The target was barrier-to-autointegration factor from Mytilus.

Target sequence: MATPSAKHATFASRSIKGVGVGDVPGIGDKSKERLSKEKITKAQQLLGHFLILDMDKEKFKDFLQKFGMNEKQQTDAFNAVNDWAEQHL

Starting minibinder sequence: KKKIKKIKKKIKEMMRKLLEMFKKAKKALKKYIEAVKANMKNNGGSEGEEIELRRLIERAESFLLDQAYRIIDVIEEEREKIKKMERKERE

Structure prediction before any mutation:
Amino acid sequence: MATPSAKHATFASRSIKGVGVGDVPGIGDKSKERLSKEKITKAQQLLGHFLILDMDKEKFKDFLQKFGMNEKQQTDAFNAVNDWAEQHL
Amino acid sequence: KKKIKKIKKKIKEMMRKLLEMFKKAKKALKKYIEAVKANMKNNGGSEGEEIELRRLIERAESFLLDQAYRIIDVIEEEREKIKKMERKERE
């Protein structure tokens, strides 16, 4: 049974305003800290990078890998951000 | 209810246009940066040229991010207007 996590469902269904980057599925405390060092602290900023990367799965995952995210974390984050974009953009 | 459907269609068209304009601007900027990189490689590139290329890339990324944020903000703002219209109709 492929059920999205509660974190994914909450993220994808709501406005991006005021959402912290750590509330994006797949982004844990270490990834959050590394993103913060590059001044990425909000989910909206991550979506901005997603748009710059043409909403492309592999490019976005490569971007996330730079912040120490493993394959599963990268996939979870992409699925959530892409789902949000498909619902809201 | 009829007005809300029309507004939603307008927002979707606006988003598509904004995203297309964004893609075109990004392509043009990428082409320019690649041309600058190629020129540096052919001419051996100095420290000053490397610094200027780095600054160019940083300004380009900042510009693109600002435009992406504006697109997201505009769409979220229009969605909020729709929600307010829906609440008013329920009064």

All structures and binding effects described here are model predictions, and experiments might show something different.

The first design carried R79Q, in the binder's second helix, and came out level with the starting design in the prediction. R79 had rested against target H88 and hydrogen-bonded to its backbone. Glutamine kept the contact without the hydrogen bond, which suggested that the bond contributed little. The starting design remained the current lead.

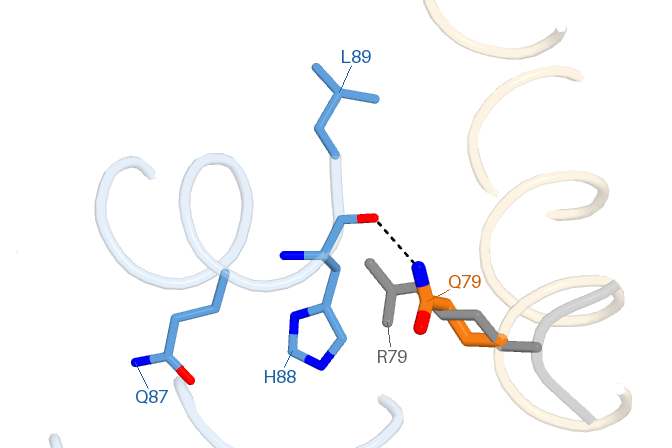
R79Q near target Q87, H88 and L89, with the old side chain in gray, the new one in orange and target residues in blue. In every panel, a dashed line is a polar contact in that particular model; the description keeps to bonds found in a majority of the models.

K23L, in the binder's first helix, made no appreciable difference to the prediction. The lysine had only grazed target D54, and the leucine only grazed target L51 and M55. A hydrophobic side chain generally helps when it becomes buried, and this one probably sat too far out to gain much. It was not kept.

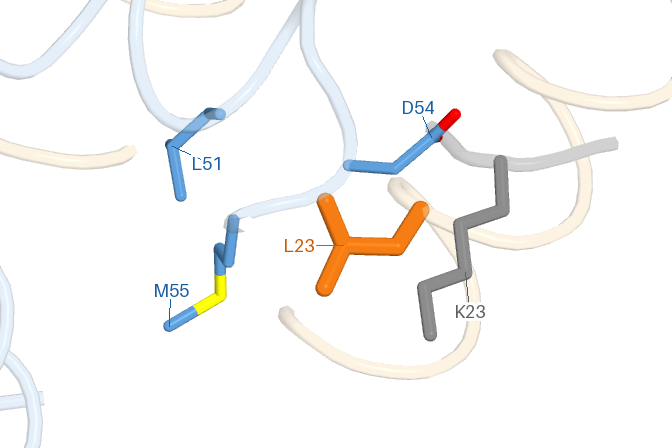
K23L beside target L51, D54 and M55.

With A68G in the second helix, the design came out behind the current lead. A68 had fitted against target G48 and L51, whereas the glycine design had no reliable predicted placement on the target. Because target G48 lacks a side chain, a small methyl group can approach it closely. Removing that methyl may have left a gap, and glycine may also have made the helix less stable.

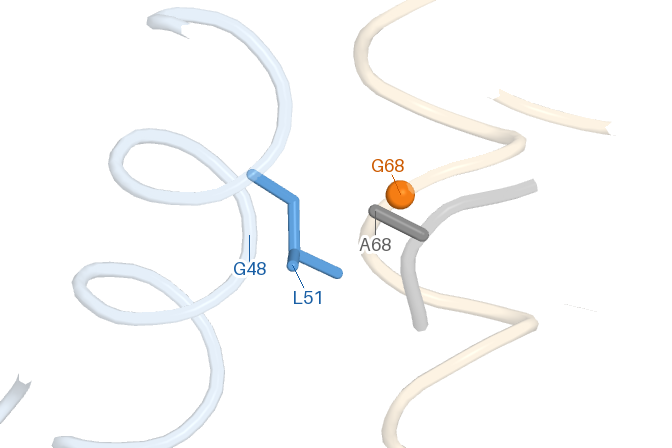
A68G with target G48 and L51.

The prediction put K26Y, a first-helix mutation, behind the current lead. K26 had donated a hydrogen bond to the backbone of target I52 and formed a salt bridge with target D54. The tyrosine design gave no dependable bound structure to inspect, but a rigid, neutral ring could not have supplied the salt bridge. A flexible, positively charged side chain seemed better suited to this spot.

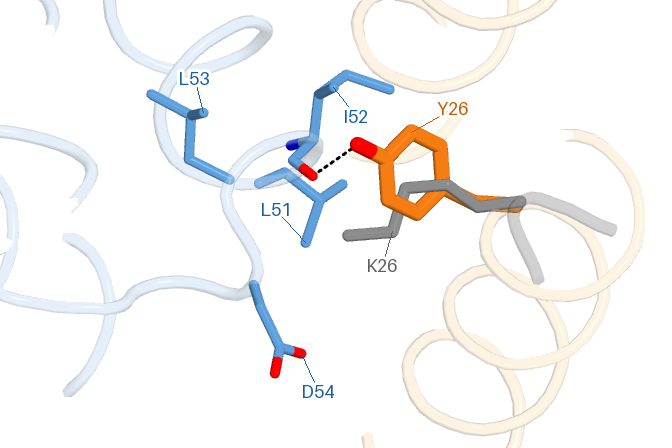
K26Y alongside target L51, I52, L53 and D54.

E61R and R79A, made together in the second helix, came out about even with the current lead and were not kept. Binder position 61 had no consistent contact with the target as either glutamate or arginine. At position 79, alanine lost the hydrogen bond to the backbone of target H88 and hardly reached that residue. Together with R79Q, this suggested that the arginine was dispensable, although new contacts elsewhere, such as binder I72 with target W84, could have compensated.

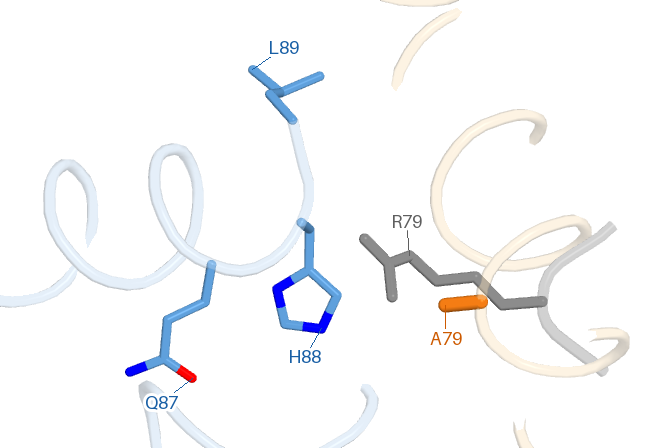
R79A near target Q87, H88 and L89.

Pairing F22I in the first helix with R79Q in the second left the design behind in the prediction. F22 had lain against target L51 and I52, and the double mutant could not be placed with confidence. Since R79Q alone had been neutral, F22I was the likelier cause. Isoleucine is hydrophobic too, but it branches next to the backbone and may have had the wrong shape to cover this patch.

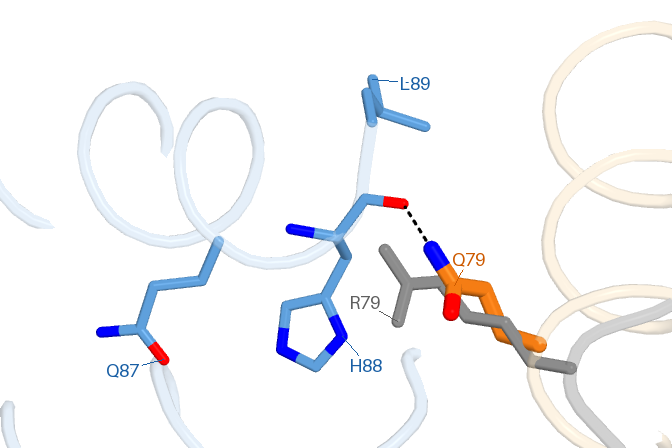
The R79Q mutation of this pair, with target Q87, H88 and L89.

M15F, in the first helix, came out far ahead in the prediction. Like the methionine before it, phenylalanine contacted L89, the target's C-terminal residue. Meanwhile, binder I72 gained contact with target W84 and lost it with target Q44. A broad, rigid ring may have covered the hydrophobic surface better than a flexible methionine, though these modest contact changes did not fully explain so large a gain. This design became the current lead.

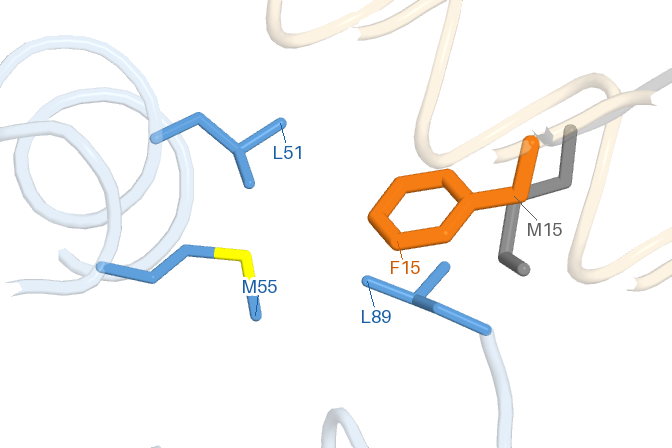
M15F among target L51, M55 and L89.

Adding L19R to the first helix put the design behind the new lead. L19 had made only glancing contact with target L51 and M55. Arginine leaned on M55 and formed both a salt bridge with target D54 and a hydrogen bond to its backbone. Those additions looked favorable and did not account for the result. One possibility was that stripping water from a charged group beside a hydrophobic patch cost more than the new bonds returned.

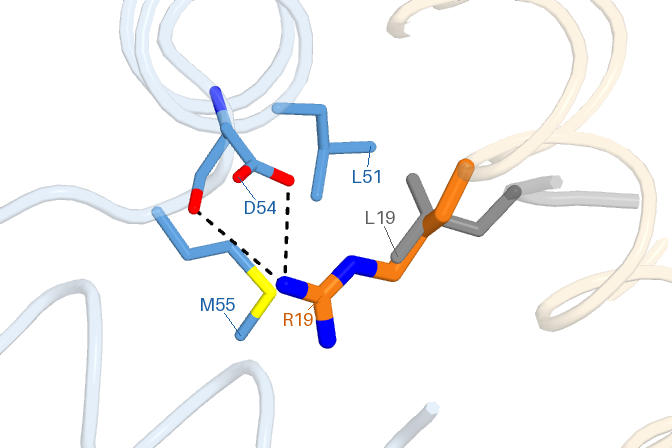
L19R with target L51, D54 and M55.

K23R, one turn farther along the same helix, came out far behind the current lead. Lysine had just brushed target D54, while arginine made fuller contact and kept the positive charge. The contacts offered no explanation for the drop. Since leucine had been tolerated here in the starting design, chemical similarity was a poor guide at this position.

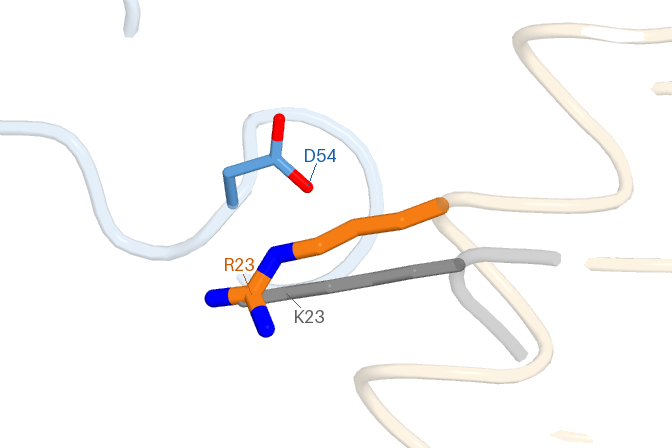
K23R next to target D54.

The next design combined F22L in the first helix with D73E in the second, and it came out ahead in the prediction. L22 preserved the contacts that phenylalanine had made with target L51 and I52. E73 lost the aspartate's hydrogen bond to target Q44 and scarcely touched it. Elsewhere, binder F15 and L19 both gained contact with target L51, and binder K12 with target L89. The smaller leucine may have let the first helix settle closer, but neither mutation was tested alone, so the credit could not be assigned. Both joined M15F in the current lead.

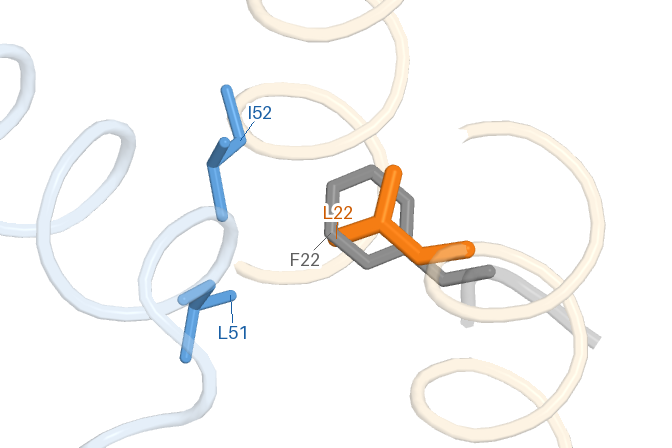
F22L with target L51 and I52.

F15H in the first helix and Y69R in the second together fell far behind the current lead. F15 had by now been in contact with target L51, M55 and L89, whereas histidine held no lasting contact. Y69 had lain across target Q45 and G48, whereas arginine only skimmed target Q44. Both mutations replaced a packed aromatic ring with a more polar group, and either or both could have caused the loss.

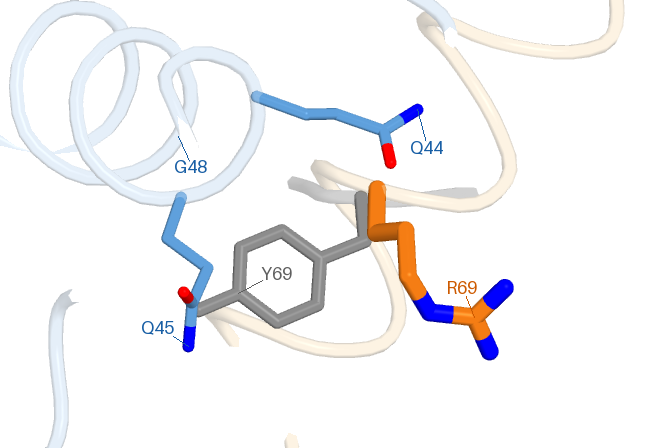
Y69R beside target Q44, Q45 and G48.

A design with E13K in the first helix and I72A in the second also came out far behind, with no trustworthy bound arrangement. E13 had made no regular contact with the target, while I72 had nestled against target Q44, L47 and L51. The loss of hydrophobic bulk at position 72 was the more plausible cause, although this pair could not exclude an effect of the charge reversal.

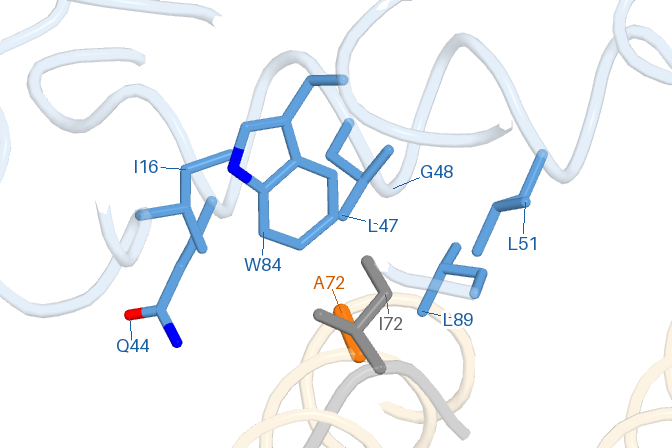
I72A amid target residues including Q44, L47, L51 and W84.

Y69W, in the second helix, moved the design ahead in the prediction. Tyrosine had contacted target Q45 and G48. Tryptophan instead lay against target Q44 and Q45, and its backbone hydrogen-bonded to Q44. Glutamine side chains offer methylene groups and flat amides for a ring to rest on, so the larger indole may have suited this surface better. The gain came even though binder A68 and I71 lost contact with target L51. Y69W was carried forward with M15F, F22L and D73E as the current lead.

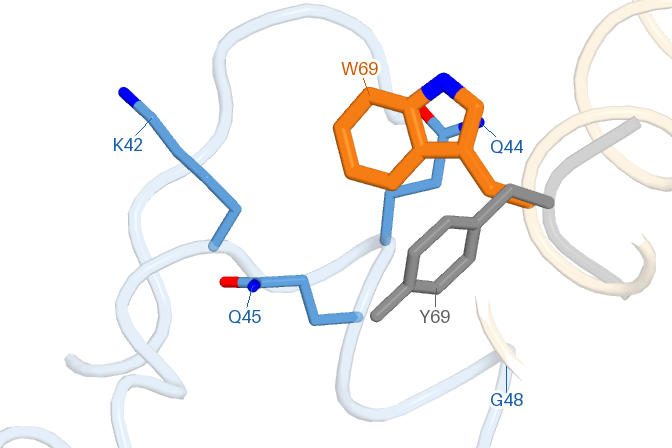
Y69W near target K42, Q44, Q45 and G48.

G45L in a binder loop, combined with L53G in the binder's second helix, came out behind. Neither position engaged the target consistently before or after mutation, although binder L22 lost contact with target I52 and binder I71 regained it with target L51. The effect was probably indirect. Glycine permits turn conformations that leucine disfavors, while leucine supports a helix much better than glycine, so either change could have disturbed the binder's fold.

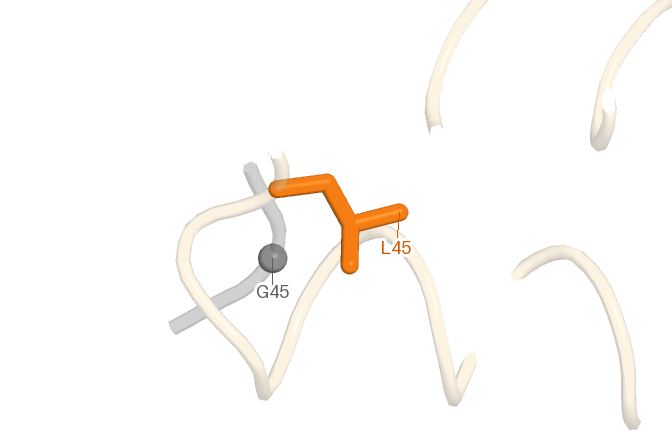
G45L in the binder's loop, with no target residue close enough to be drawn.

L19R was then made in the first helix of the current lead, where it came out far behind in the prediction. This time the leucine had been seated against target L51. Arginine again reached target M55 and formed a salt bridge with target D54, but binder L64 and A68 lost contact with target I52, and A68 also lost target G48. Binder K26 ended up near the like-charged target K59. The penalty was larger than before, perhaps because there was now established leucine packing to lose. In neither background did the added salt bridge make arginine worthwhile.

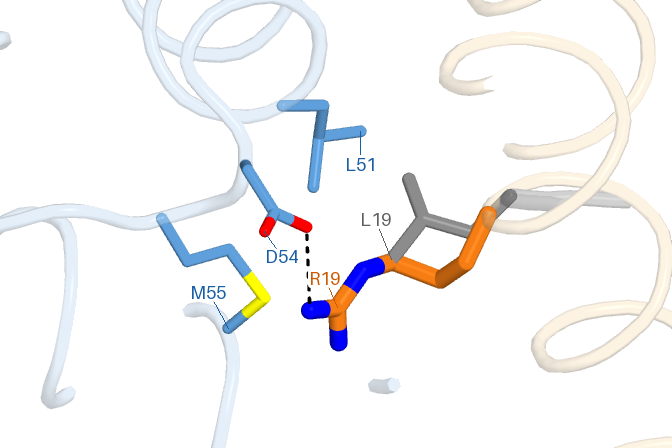
L19R in this background, beside target L51, D54 and M55.

The prediction placed F15Y, in the first helix, far behind the current lead. Phenylalanine had touched target L51, M55 and L89, while tyrosine retained only L89. Binder L19 also came away from target L51, and the backbone hydrogen bond between binder W69 and target Q44 disappeared. Tyrosine adds only a hydroxyl, so this hydrophobic site appeared to have little tolerance for a polar group. That reading also fitted the contacts lost with histidine.

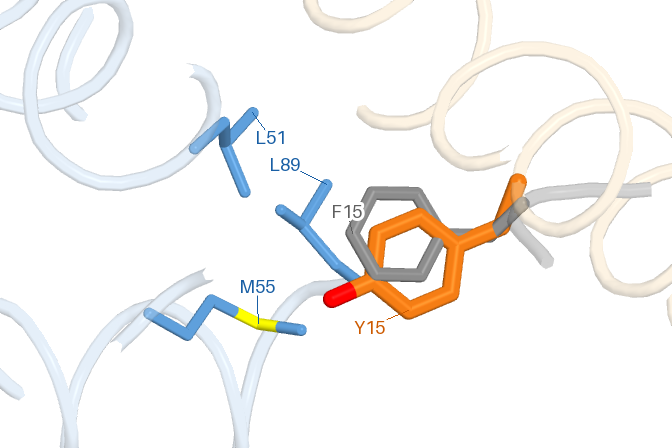
F15Y among target L51, M55 and L89.

On its own, the second-helix mutation I72A came out far behind. In the current lead, I72 had reached target Q44, L47, L51 and W84, and with alanine the position of the binder became uncertain. A methyl group was probably too small to fill this largely hydrophobic space. The result showed that I72A could do serious harm in the prediction without E13K.

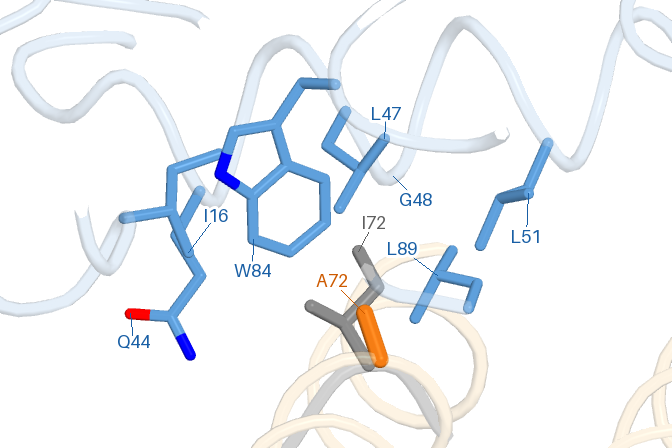
I72A with target I16, Q44, L47, G48, L51, W84 and L89.

L65A, also in the second helix, left the design far behind the current lead. Leucine had covered target H49 and I52, whereas alanine touched target G48 and H49 and no longer reached I52. Binder A68 lost its contacts with target G48 and I52, binder W69 lost its backbone hydrogen bond to target Q44, and binder E58 came near the like-charged target E38. The leucine's bulk may therefore have helped to position this whole stretch of helix.

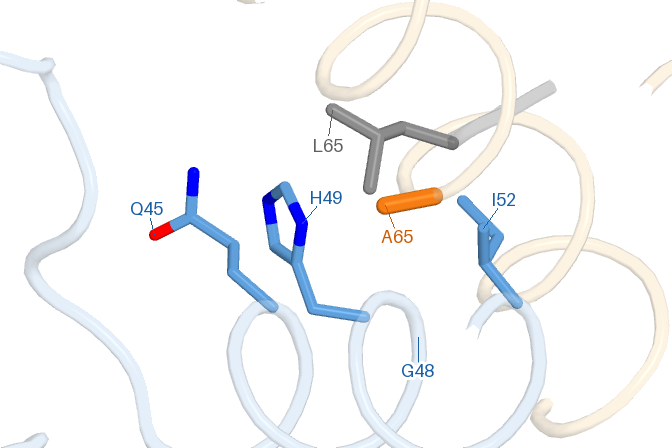
L65A near target Q45, G48, H49 and I52.

The best design overall carried M15F, F22L, Y69W and D73E. It came out far ahead of the starting design, and its interface was predicted with confidence.

Final sequence: KKKIKKIKKKIKEMFRKLLEMLKKAKKALKKYIEAVKANMKNNGGSEGEEIELRRLIERAESFLLDQAWRIIEVIEEEREKIKKMERKERE

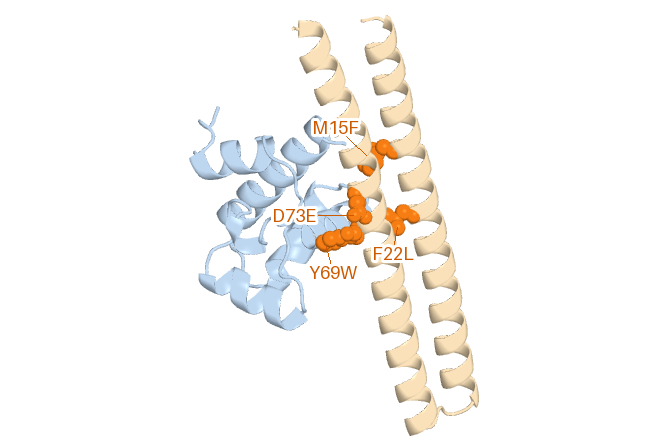
The whole final complex, with the target in pale blue, the binder in pale orange and the side chains that differ from the start as orange spheres.

The predictions favored a binder whose two helices covered the target's hydrophobic L47, L51, I52, M55, W84 and L89 with closely fitting nonpolar side chains. On the binder's first helix, that meant phenylalanine at 15 and leucine at 19, with leucine or phenylalanine at 22. On the second, it meant leucine at 65, a small alanine at 68 opposite target G48, and a bulky isoleucine at 72, with tryptophan at 69 lying over target Q44 and Q45.

Among the polar positions, lysine was preferred to tyrosine at binder position 26, where it hydrogen-bonded to the backbone of target I52, while binder position 79 tolerated change. Binder E76 hydrogen-bonded to target S15 and the backbone of I16, and binder L64 and I75 contacted target I52 and L89 respectively, but their importance went untested.

The predictions disfavored shrinking binder positions 65, 68 or 72, placing a polar ring at 15, and introducing arginine at 19 or 23. Paired mutations gave less direct warnings against isoleucine at 22, arginine at 69, and moving glycine from the loop into a helix. For predicted binding to this target, preserving well-fitted hydrophobic packing counted for more than adding a salt bridge.